Interviewer: What surface does this minibinder cover on its target, an OsmC-like protein?

The target sequence: MVPPKELGGKGDGHNPEQLFAIGYAACFLGAFRLAAARSHVKLPDTTTVESHVGLGPYGPGFAIAVELNVTVPGKESEKEVVEAAAHTAHNEICPYSNATRGNVDVKLNVKFA

The starting binder: MDREFVREVVKASLRFFPDVTEEQVEDAVDYVADNADDLDAQLDKFAKPVGDDDGDSVTYVAKINPKNPLKAMAFVHLYMALLLKAAS

Modelled complex:
């Protein structure tokens, strides 16, 4: 049995930081939807979470930093509750946020246009 | 790819999405199984490197919308699962 060393066919694979960026953005969107639903707010289908995961030197090793850009088009009239849901997702629900709290610099930005 | 294996990968991803329906799960299984032949292409749909101006640092940007978060997570888990099998 031959291991699937190509894992999608190409060039030296995807690195852990790319996988982290995808996972965090996807997981955060799930947490955000849950928090919004608990507050009876329906997020539009145009909602996106964009994660920016930087990797750089840190002491003798490396560290990551994260920025989460949440865009919720057309919900400005409900911005207070939408922003609260995003912060609840970050502070309480998202397992990536819970895993990074106190250790990784994670910035959360919420935009409506 | 083996649909039962894909189903287990999707199930592992469900812990991040407690509000998905059984129909959404089966849709994700079908999609992932049908598109698993080129995992690099699927992952590249969700994230790309940017910021090569920093020299010794790189930034990865992933953009996810409500239609694809379970699918995106499932491809991440599939990639990691295949790496683990290859290492054993």
């Amino acid at each position: 049995m031959v291991p699937p060393k190509e894992l999608g066919g190409k060039g030296d694979g995807h690195n852990p930081e790319q996988l982290f960026a995808i996972g965090y953005a996807a997981c955060f969107l799930g947490a955000f939807r849950l928090a919004a639903a608990r507050s009876h707010v329906k997020l539009p289908d145009t909602t996106t979470v964009e994660s920016h995961v930087g990797l750089g030197p840190y002491g003798p090793g490396f560290a990551i930093a994260v920025e989460l850009n949440v865009t919720v088009p057309g919900k400005e009239s409900e911005k207070e509750v939408v922003e609260a849901a995003a912060h609840t997702a970050h502070n309480e629900i998202c397992p990536y946020s819970n895993a990074t709290r106190g250790n990784v610099d994670v910035k959360l930005n919420v935009k409506f246009a | 790819m083996d649909r039962e294996f894909v189903r287990e990968v999707v199930k592992a991803s469900l812990r991040f999405f407690p509000d998905v329906t059984e129909e959404q799960v089966e849709d994700a299984v079908d999609y992932v199984a049908d598109n698993a032949d080129d995992l690099d292409a699927q992952l590249d749909k969700f994230a790309k490197p940017v910021g090569d101006d920093d020299g010794d640092s790189v930034t990865y940007v992933a953009k996810i919308n409500p239609k694809n978060p379970l699918k995106a997570m499932a491809f991440v888990h599939l990639y990691m699962a295949l790496l683990l099998k290859a290492a054993s």

Designer: It covers a largely nonpolar helix face and pairs one of its own strands with the exposed edge of a neighbouring target strand. All structures and binding outcomes here are computed, not measured. Each step modifies the working design, the best so far.

Interviewer: After D38E, L43Y and S57R, does the binder bind more or less avidly?

Designer: Less avidly, the prediction suggests. Binder Leu43 rests against target His14, Leu19 and Ile22, while the other two positions only graze the target. Tyrosine may crowd that site, but the variant has no reliable modelled placement to confirm it. The starting design stays.

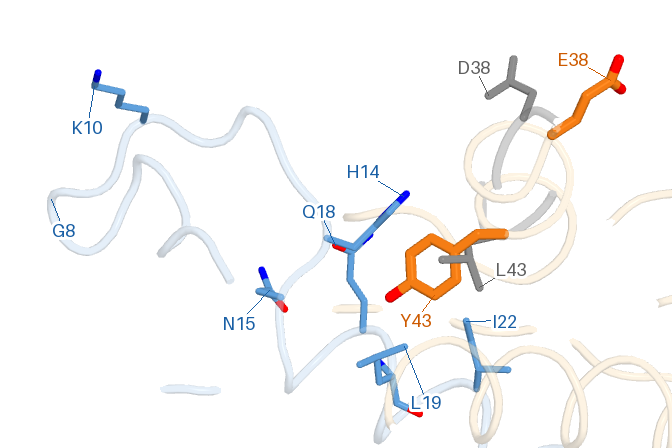
L43Y and D38E near target Lys10, His14, Leu19 and Ile22, with old side chains gray, new ones orange and target residues blue. Only one of the repeated predictions is pictured each time, with dashes for its possible hydrogen bonds; the discussion ignores those that don't recur across predictions.

Interviewer: How does the F16Y, V58D and A86D variant compare with the working design in affinity?

Designer: It is predicted to match it closely and is not kept. Either ring at binder position 16 meets target Cys27 and Pro95, position 58 retains its backbone hydrogen bond to target Leu55, and position 86 has no lasting contact.

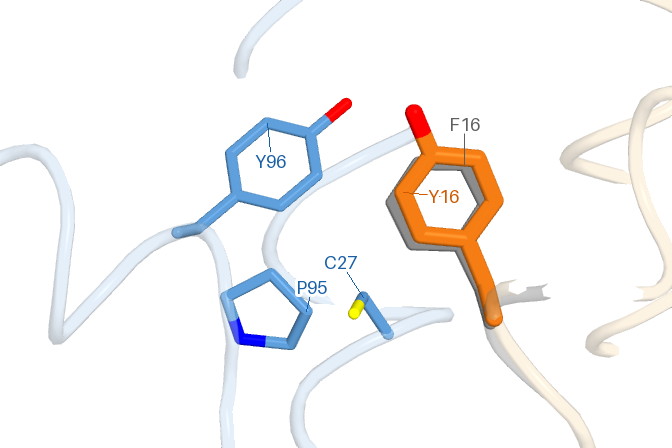
F16Y beside target Cys27, Pro95 and Tyr96.

Interviewer: Is P69R an improvement or a regression for binding?

Designer: A predicted improvement, and it is kept. Like proline, arginine touches target Ala26 and Leu29, but it puts a positive charge near target Arg33, so the contacts don't explain the gain. Perhaps removing proline suits the local backbone.

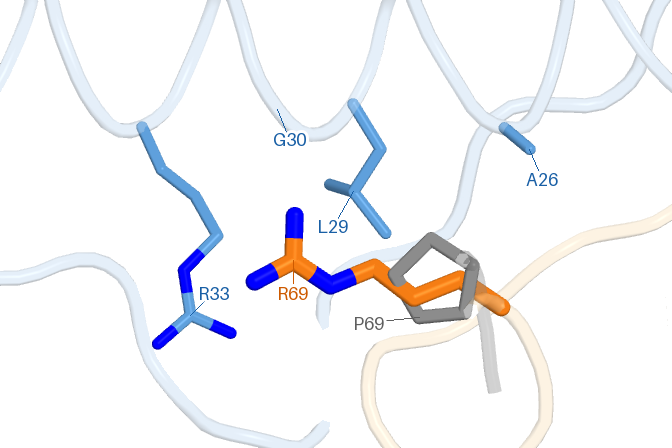
P69R near target Ala26, Leu29 and Arg33.

Interviewer: Would I64V, R69A and L83R hurt how the binder sticks?

Designer: No, they are predicted to help, and all carry forward. Binder Val64 keeps isoleucine's contacts with target Ala25, Ala26 and Val49, and adds Leu29. Binder Ala69 loses target Leu29 but removes the like charge beside Arg33, while position 83 has no steady contact. Better fit or less repulsion could be responsible.

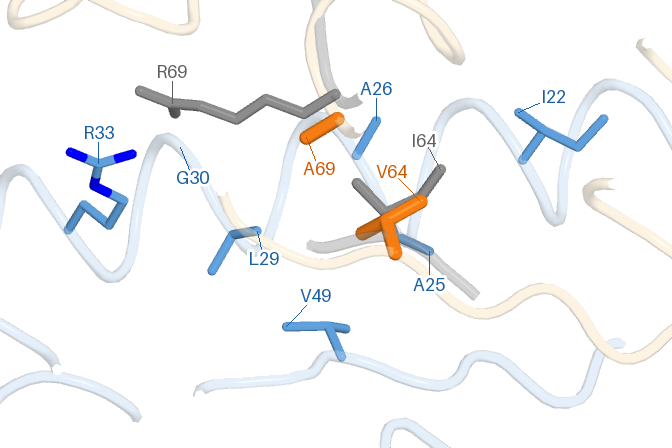
I64V and R69A with target Ala25, Ala26, Leu29 and Arg33.

Interviewer: How do V58G and P66L change affinity?

Designer: They probably leave it unchanged, by the prediction, so neither is kept. Unlike proline, binder Leu66 has a backbone NH. It hydrogen-bonds with the backbone of target Asp45 and Thr47 and newly reaches target Arg33 and Leu43. Binder Gly58, however, loses the backbone bond to target Leu55. The effects may cancel.

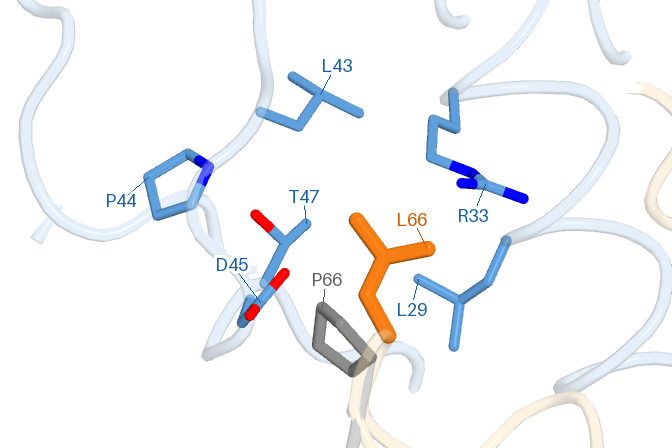
P66L near target Arg33, Leu43, Asp45 and Thr47.

Interviewer: What is your verdict on K48L with P66L: a help, a hindrance or neither?

Designer: A predicted help, and both join the working design. Binder Leu66 makes the same new contacts, and neighbouring Lys67 bonds to the backbone of target Asp45. Binder Leu48 meets target Glu50, where lysine had no steady partner. Extended strand pairing plausibly contributes, though neither substitution is isolated.

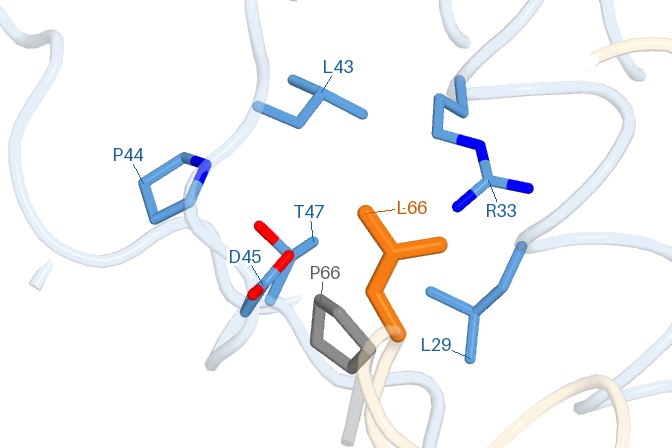
P66L among target Leu29, Arg33, Leu43, Asp45 and Thr47.

Interviewer: After F16W, V64F and M73A, is binding more or less avid?

Designer: Far less avid, as computed, so they are dropped. Binder Met73 covers target Gly23, Ala26 and Cys27, whereas alanine scarcely reaches Ala26. Binder Phe64 trades target Leu29 for Ile22, and binder Trp16 keeps the old partners. A cavity or crowding from the larger rings could explain the loss.

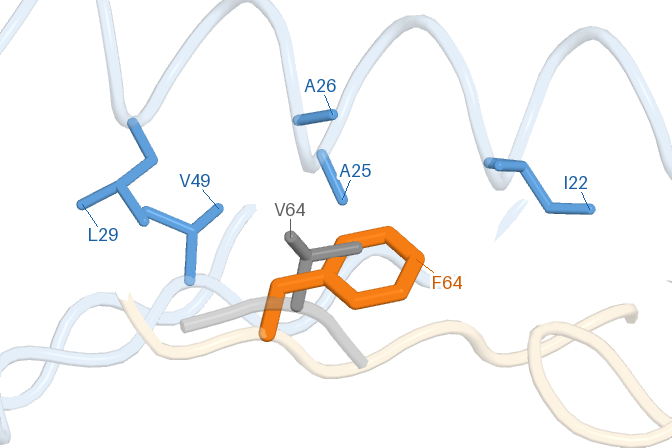
V64F against target Ile22, Ala25, Ala26 and Leu29.

Interviewer: How does the F17Y, L43I and V76S variant compare with the working design?

Designer: Its predicted affinity falls far short. Binder Val76 sits against target Leu19 and Ile22, which the small, polar serine hardly touches. Binder Tyr17 hydrogen-bonds to the backbone of target Ala26 and shifts toward Leu29 and Arg33, while binder Ile43 adds target Gln18 and Leu19. Lost nonpolar burial may outweigh these additions.

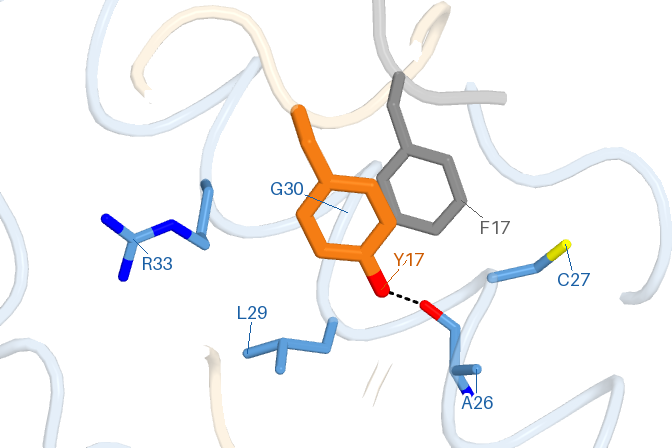
F17Y beside target Ala26, Leu29, Gly30 and Arg33.

Interviewer: Is V58G alone an improvement or a regression?

Designer: A predicted regression, so valine stays. The backbone bond to target Leu55 survives this time, but contact with target Leu7 disappears. Glycine's flexibility may also loosen the strand, which would fit the earlier tolerance of aspartate and suggests that V58G masked a benefit of P66L.

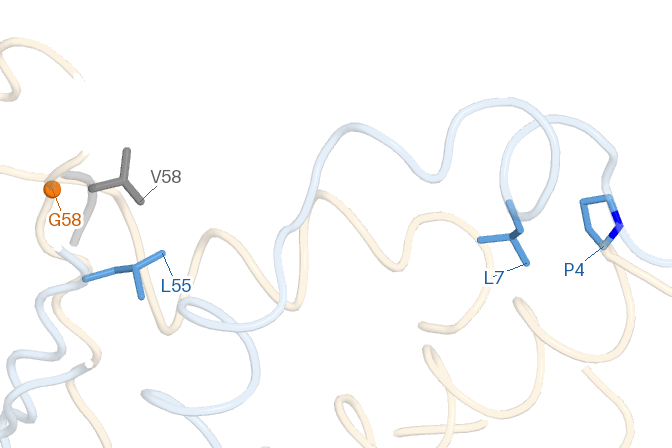
V58G near target Pro4, Leu7 and Leu55.

Interviewer: Would D38N and L70Y hurt binding?

Designer: Yes, they are predicted to hurt. Neither position steadily touches the target, before or after. Yet binder Phe16, Phe17 and Met73 lose target Cys27, Ala26 and Gly23 respectively, so the effect may be an indirect shift in packing.

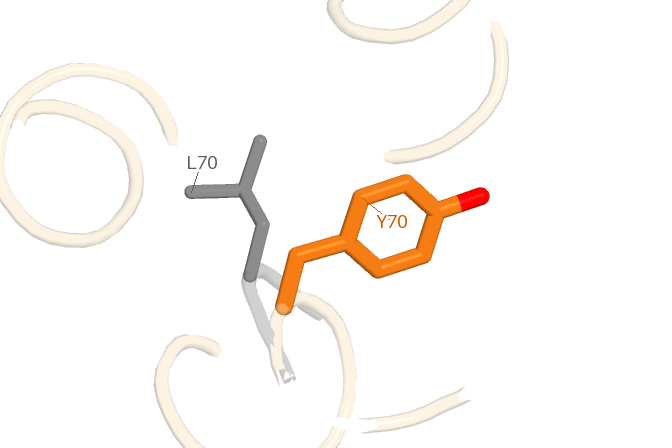
L70Y, with no target residue close enough to draw.

Interviewer: How do V20Y and Y60T change affinity?

Designer: They are expected to lower it. Binder Tyr60 hydrogen-bonds to target Asn15 and lies against Glu17, Gln18 and Leu55. Threonine preserves the strand pairing but loses target Asn15 and Leu55. Binder Tyr20, in a loop, gains firmer contact with target Arg33, apparently without compensating.

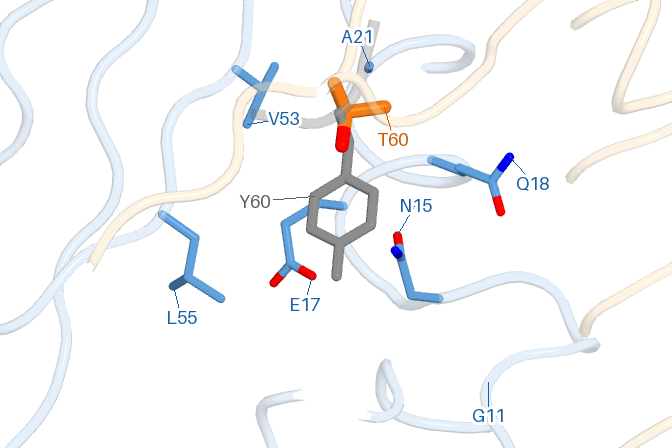
Y60T among target Asn15, Glu17, Gln18 and Leu55.

Interviewer: Are D44Y and M73Y a help, a hindrance or neither?

Designer: A large predicted hindrance. Binder Tyr44 touches target His14 but loses aspartate's hydrogen bond to it. Binder Tyr73 still meets target Gly23, Ala26 and Cys27, though a rigid ring may fit between the helices less well than flexible methionine. Either substitution could be responsible.

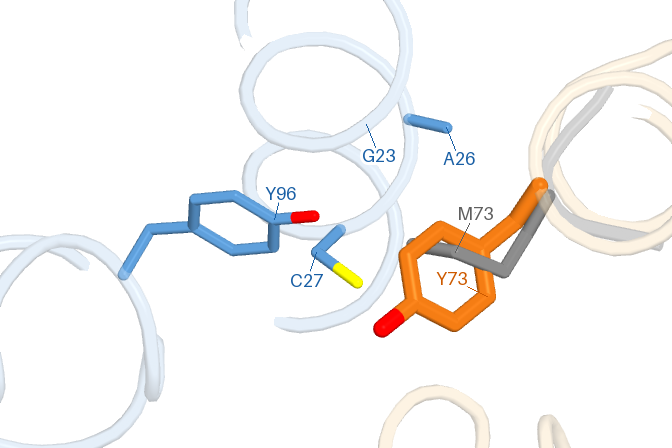
M73Y facing target Gly23, Ala26, Cys27 and Tyr96.

Interviewer: After D40Q, does the binder hold on more or less avidly?

Designer: Apparently neither; predicted binding looks unchanged, and aspartate stays. Binder Gln40 exchanges a hydrogen bond to target His14 for bonds to target Gln18 and the Gly13 backbone. It looks like an even trade.

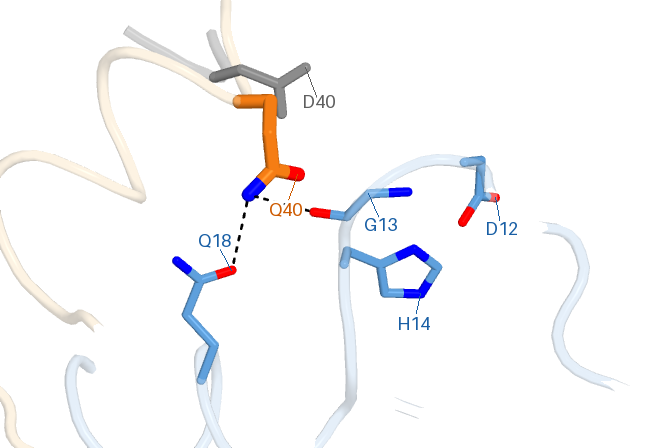
D40Q near target Gly13, His14 and Gln18.

Interviewer: How does K63G compare with the working design?

Designer: It falls short in predicted affinity. Binder Lys63 lies across the paired strands against target Thr48 and Glu50, whereas glycine only brushes the target. The backbone bond from binder Lys67 to target Asp45 also goes, again suggesting that glycine loosens this strand.

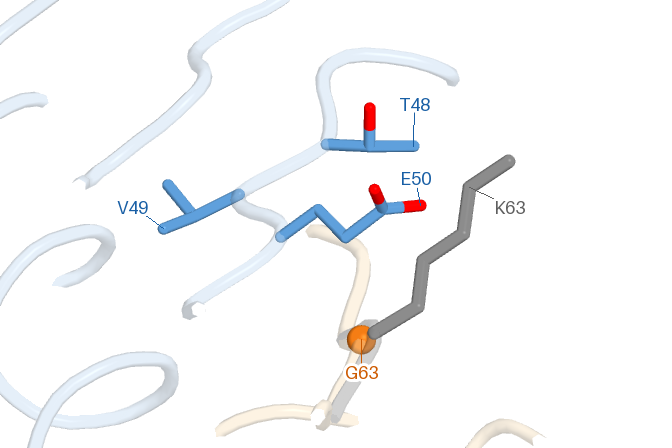
K63G opposite target Thr48, Val49 and Glu50.

Interviewer: Is the L48A, A62E and L66Y variant an improvement or a regression?

Designer: A large predicted regression. Binder Ala48 loses target Glu50, and binder Tyr66 loses the backbone bonds to target Asp45 and Thr47. Binder Glu62 puts a charge against nonpolar target Ala21, Ile22 and Ala25, which is probably costly, though the blame can't be apportioned.

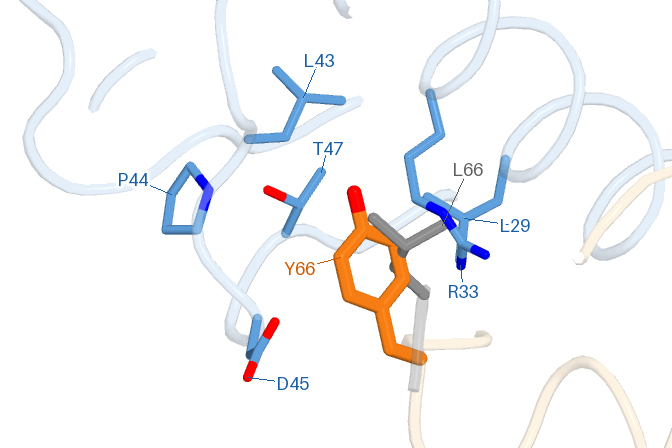
L66Y near target Leu29, Arg33, Asp45 and Thr47.

Interviewer: Would D40S, D56Y and V58W hurt binding?

Designer: Yes, according to the prediction. Binder Tyr56 leaves target Pro57 for a broader patch around Leu55, and binder Trp58 reaches target Pro3 and Pro4. Binder Ser40 keeps its hydrogen bond to target His14 but no longer nestles against it, and binder Asp44 loses its bond there. The added contact may not repay those losses.

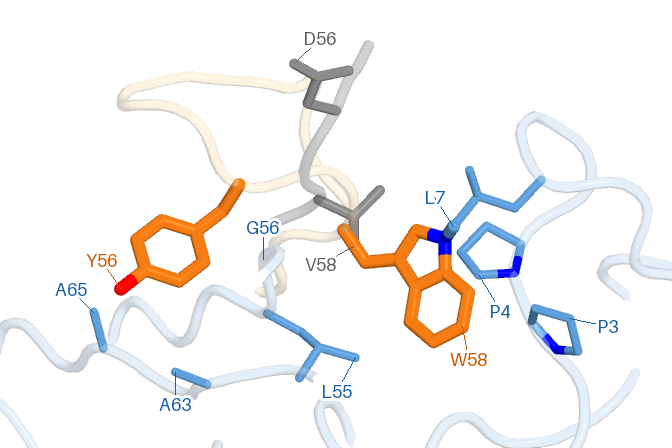
V58W and D56Y near target Pro3, Pro4, Leu7, Leu55 and Gly56.

Interviewer: How do A47L, N65P and K71H change affinity?

Designer: They are predicted to raise it, and all are kept. Binder Leu47 retains alanine's contact with target Gln18 and adds Ile22. Binder Pro65, like asparagine, only skims the target near Thr47, but may stiffen the strand's end, where binder Leu66 now rests on that threonine. Position 71 has no steady contact either way. No substitution can take sole credit.

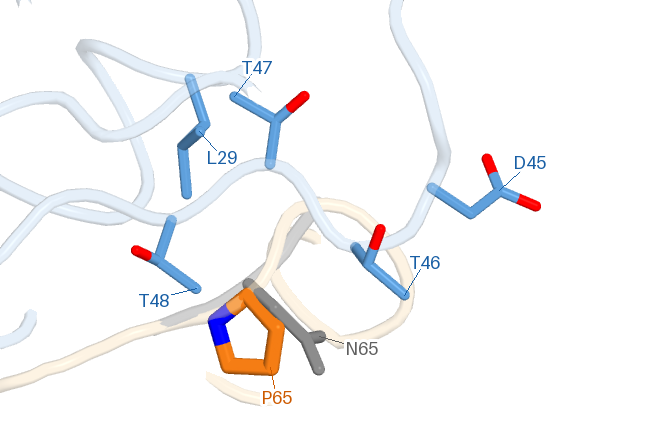
N65P near target Leu29, Asp45, Thr47 and Thr48.

Interviewer: Which design is best overall?

Designer: That one, predicted to bind far better than the start, with a confidently modelled interface. It carries A47L, K48L, I64V, N65P, P66L, P69A, K71H and L83R.

Its sequence: MDREFVREVVKASLRFFPDVTEEQVEDAVDYVADNADDLDAQLDKFLLPVGDDDGDSVTYVAKVPLKNALHAMAFVHLYMALRLKAAS

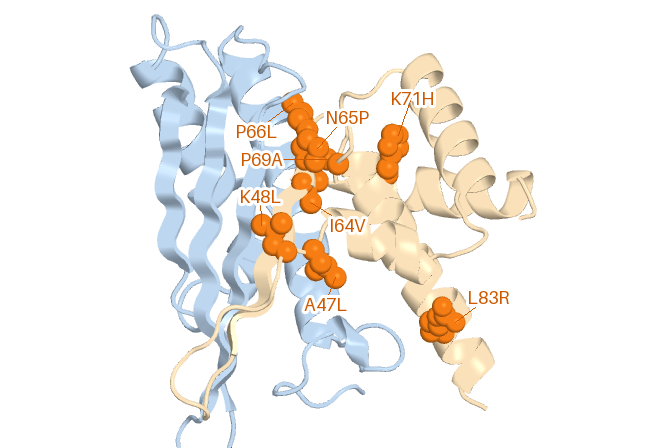
The final complex, with the target pale blue, the binder pale orange and side chains that differ from the start as orange spheres.

Interviewer: What does this target want from a binder?

Designer: The predictions favor backbone pairing from binder positions 58 to 67, along the target from Leu55 to Asp45. On the binder, that stretch suits Val58, aromatic Tyr60, small Ala62, long Lys63, compact Val64 and leucine rather than proline at 66.

Over the target helix, they favor nonpolar binder residues: Phe16, Phe17, Leu43, Leu47, small Ala69, flexible Met73 and Val76. At the rim, binder Asp19 pairs with target Arg33, and polar side chains at binder positions 40 and 44 supply hydrogen bonds around target His14.

They disfavor glycine in the strand. Less certainly, since those substitutions come in groups, they also disfavor charge at binder position 62, shrinking 60, 73 or 76, and bulky rings at 43, 64, 66 or 73.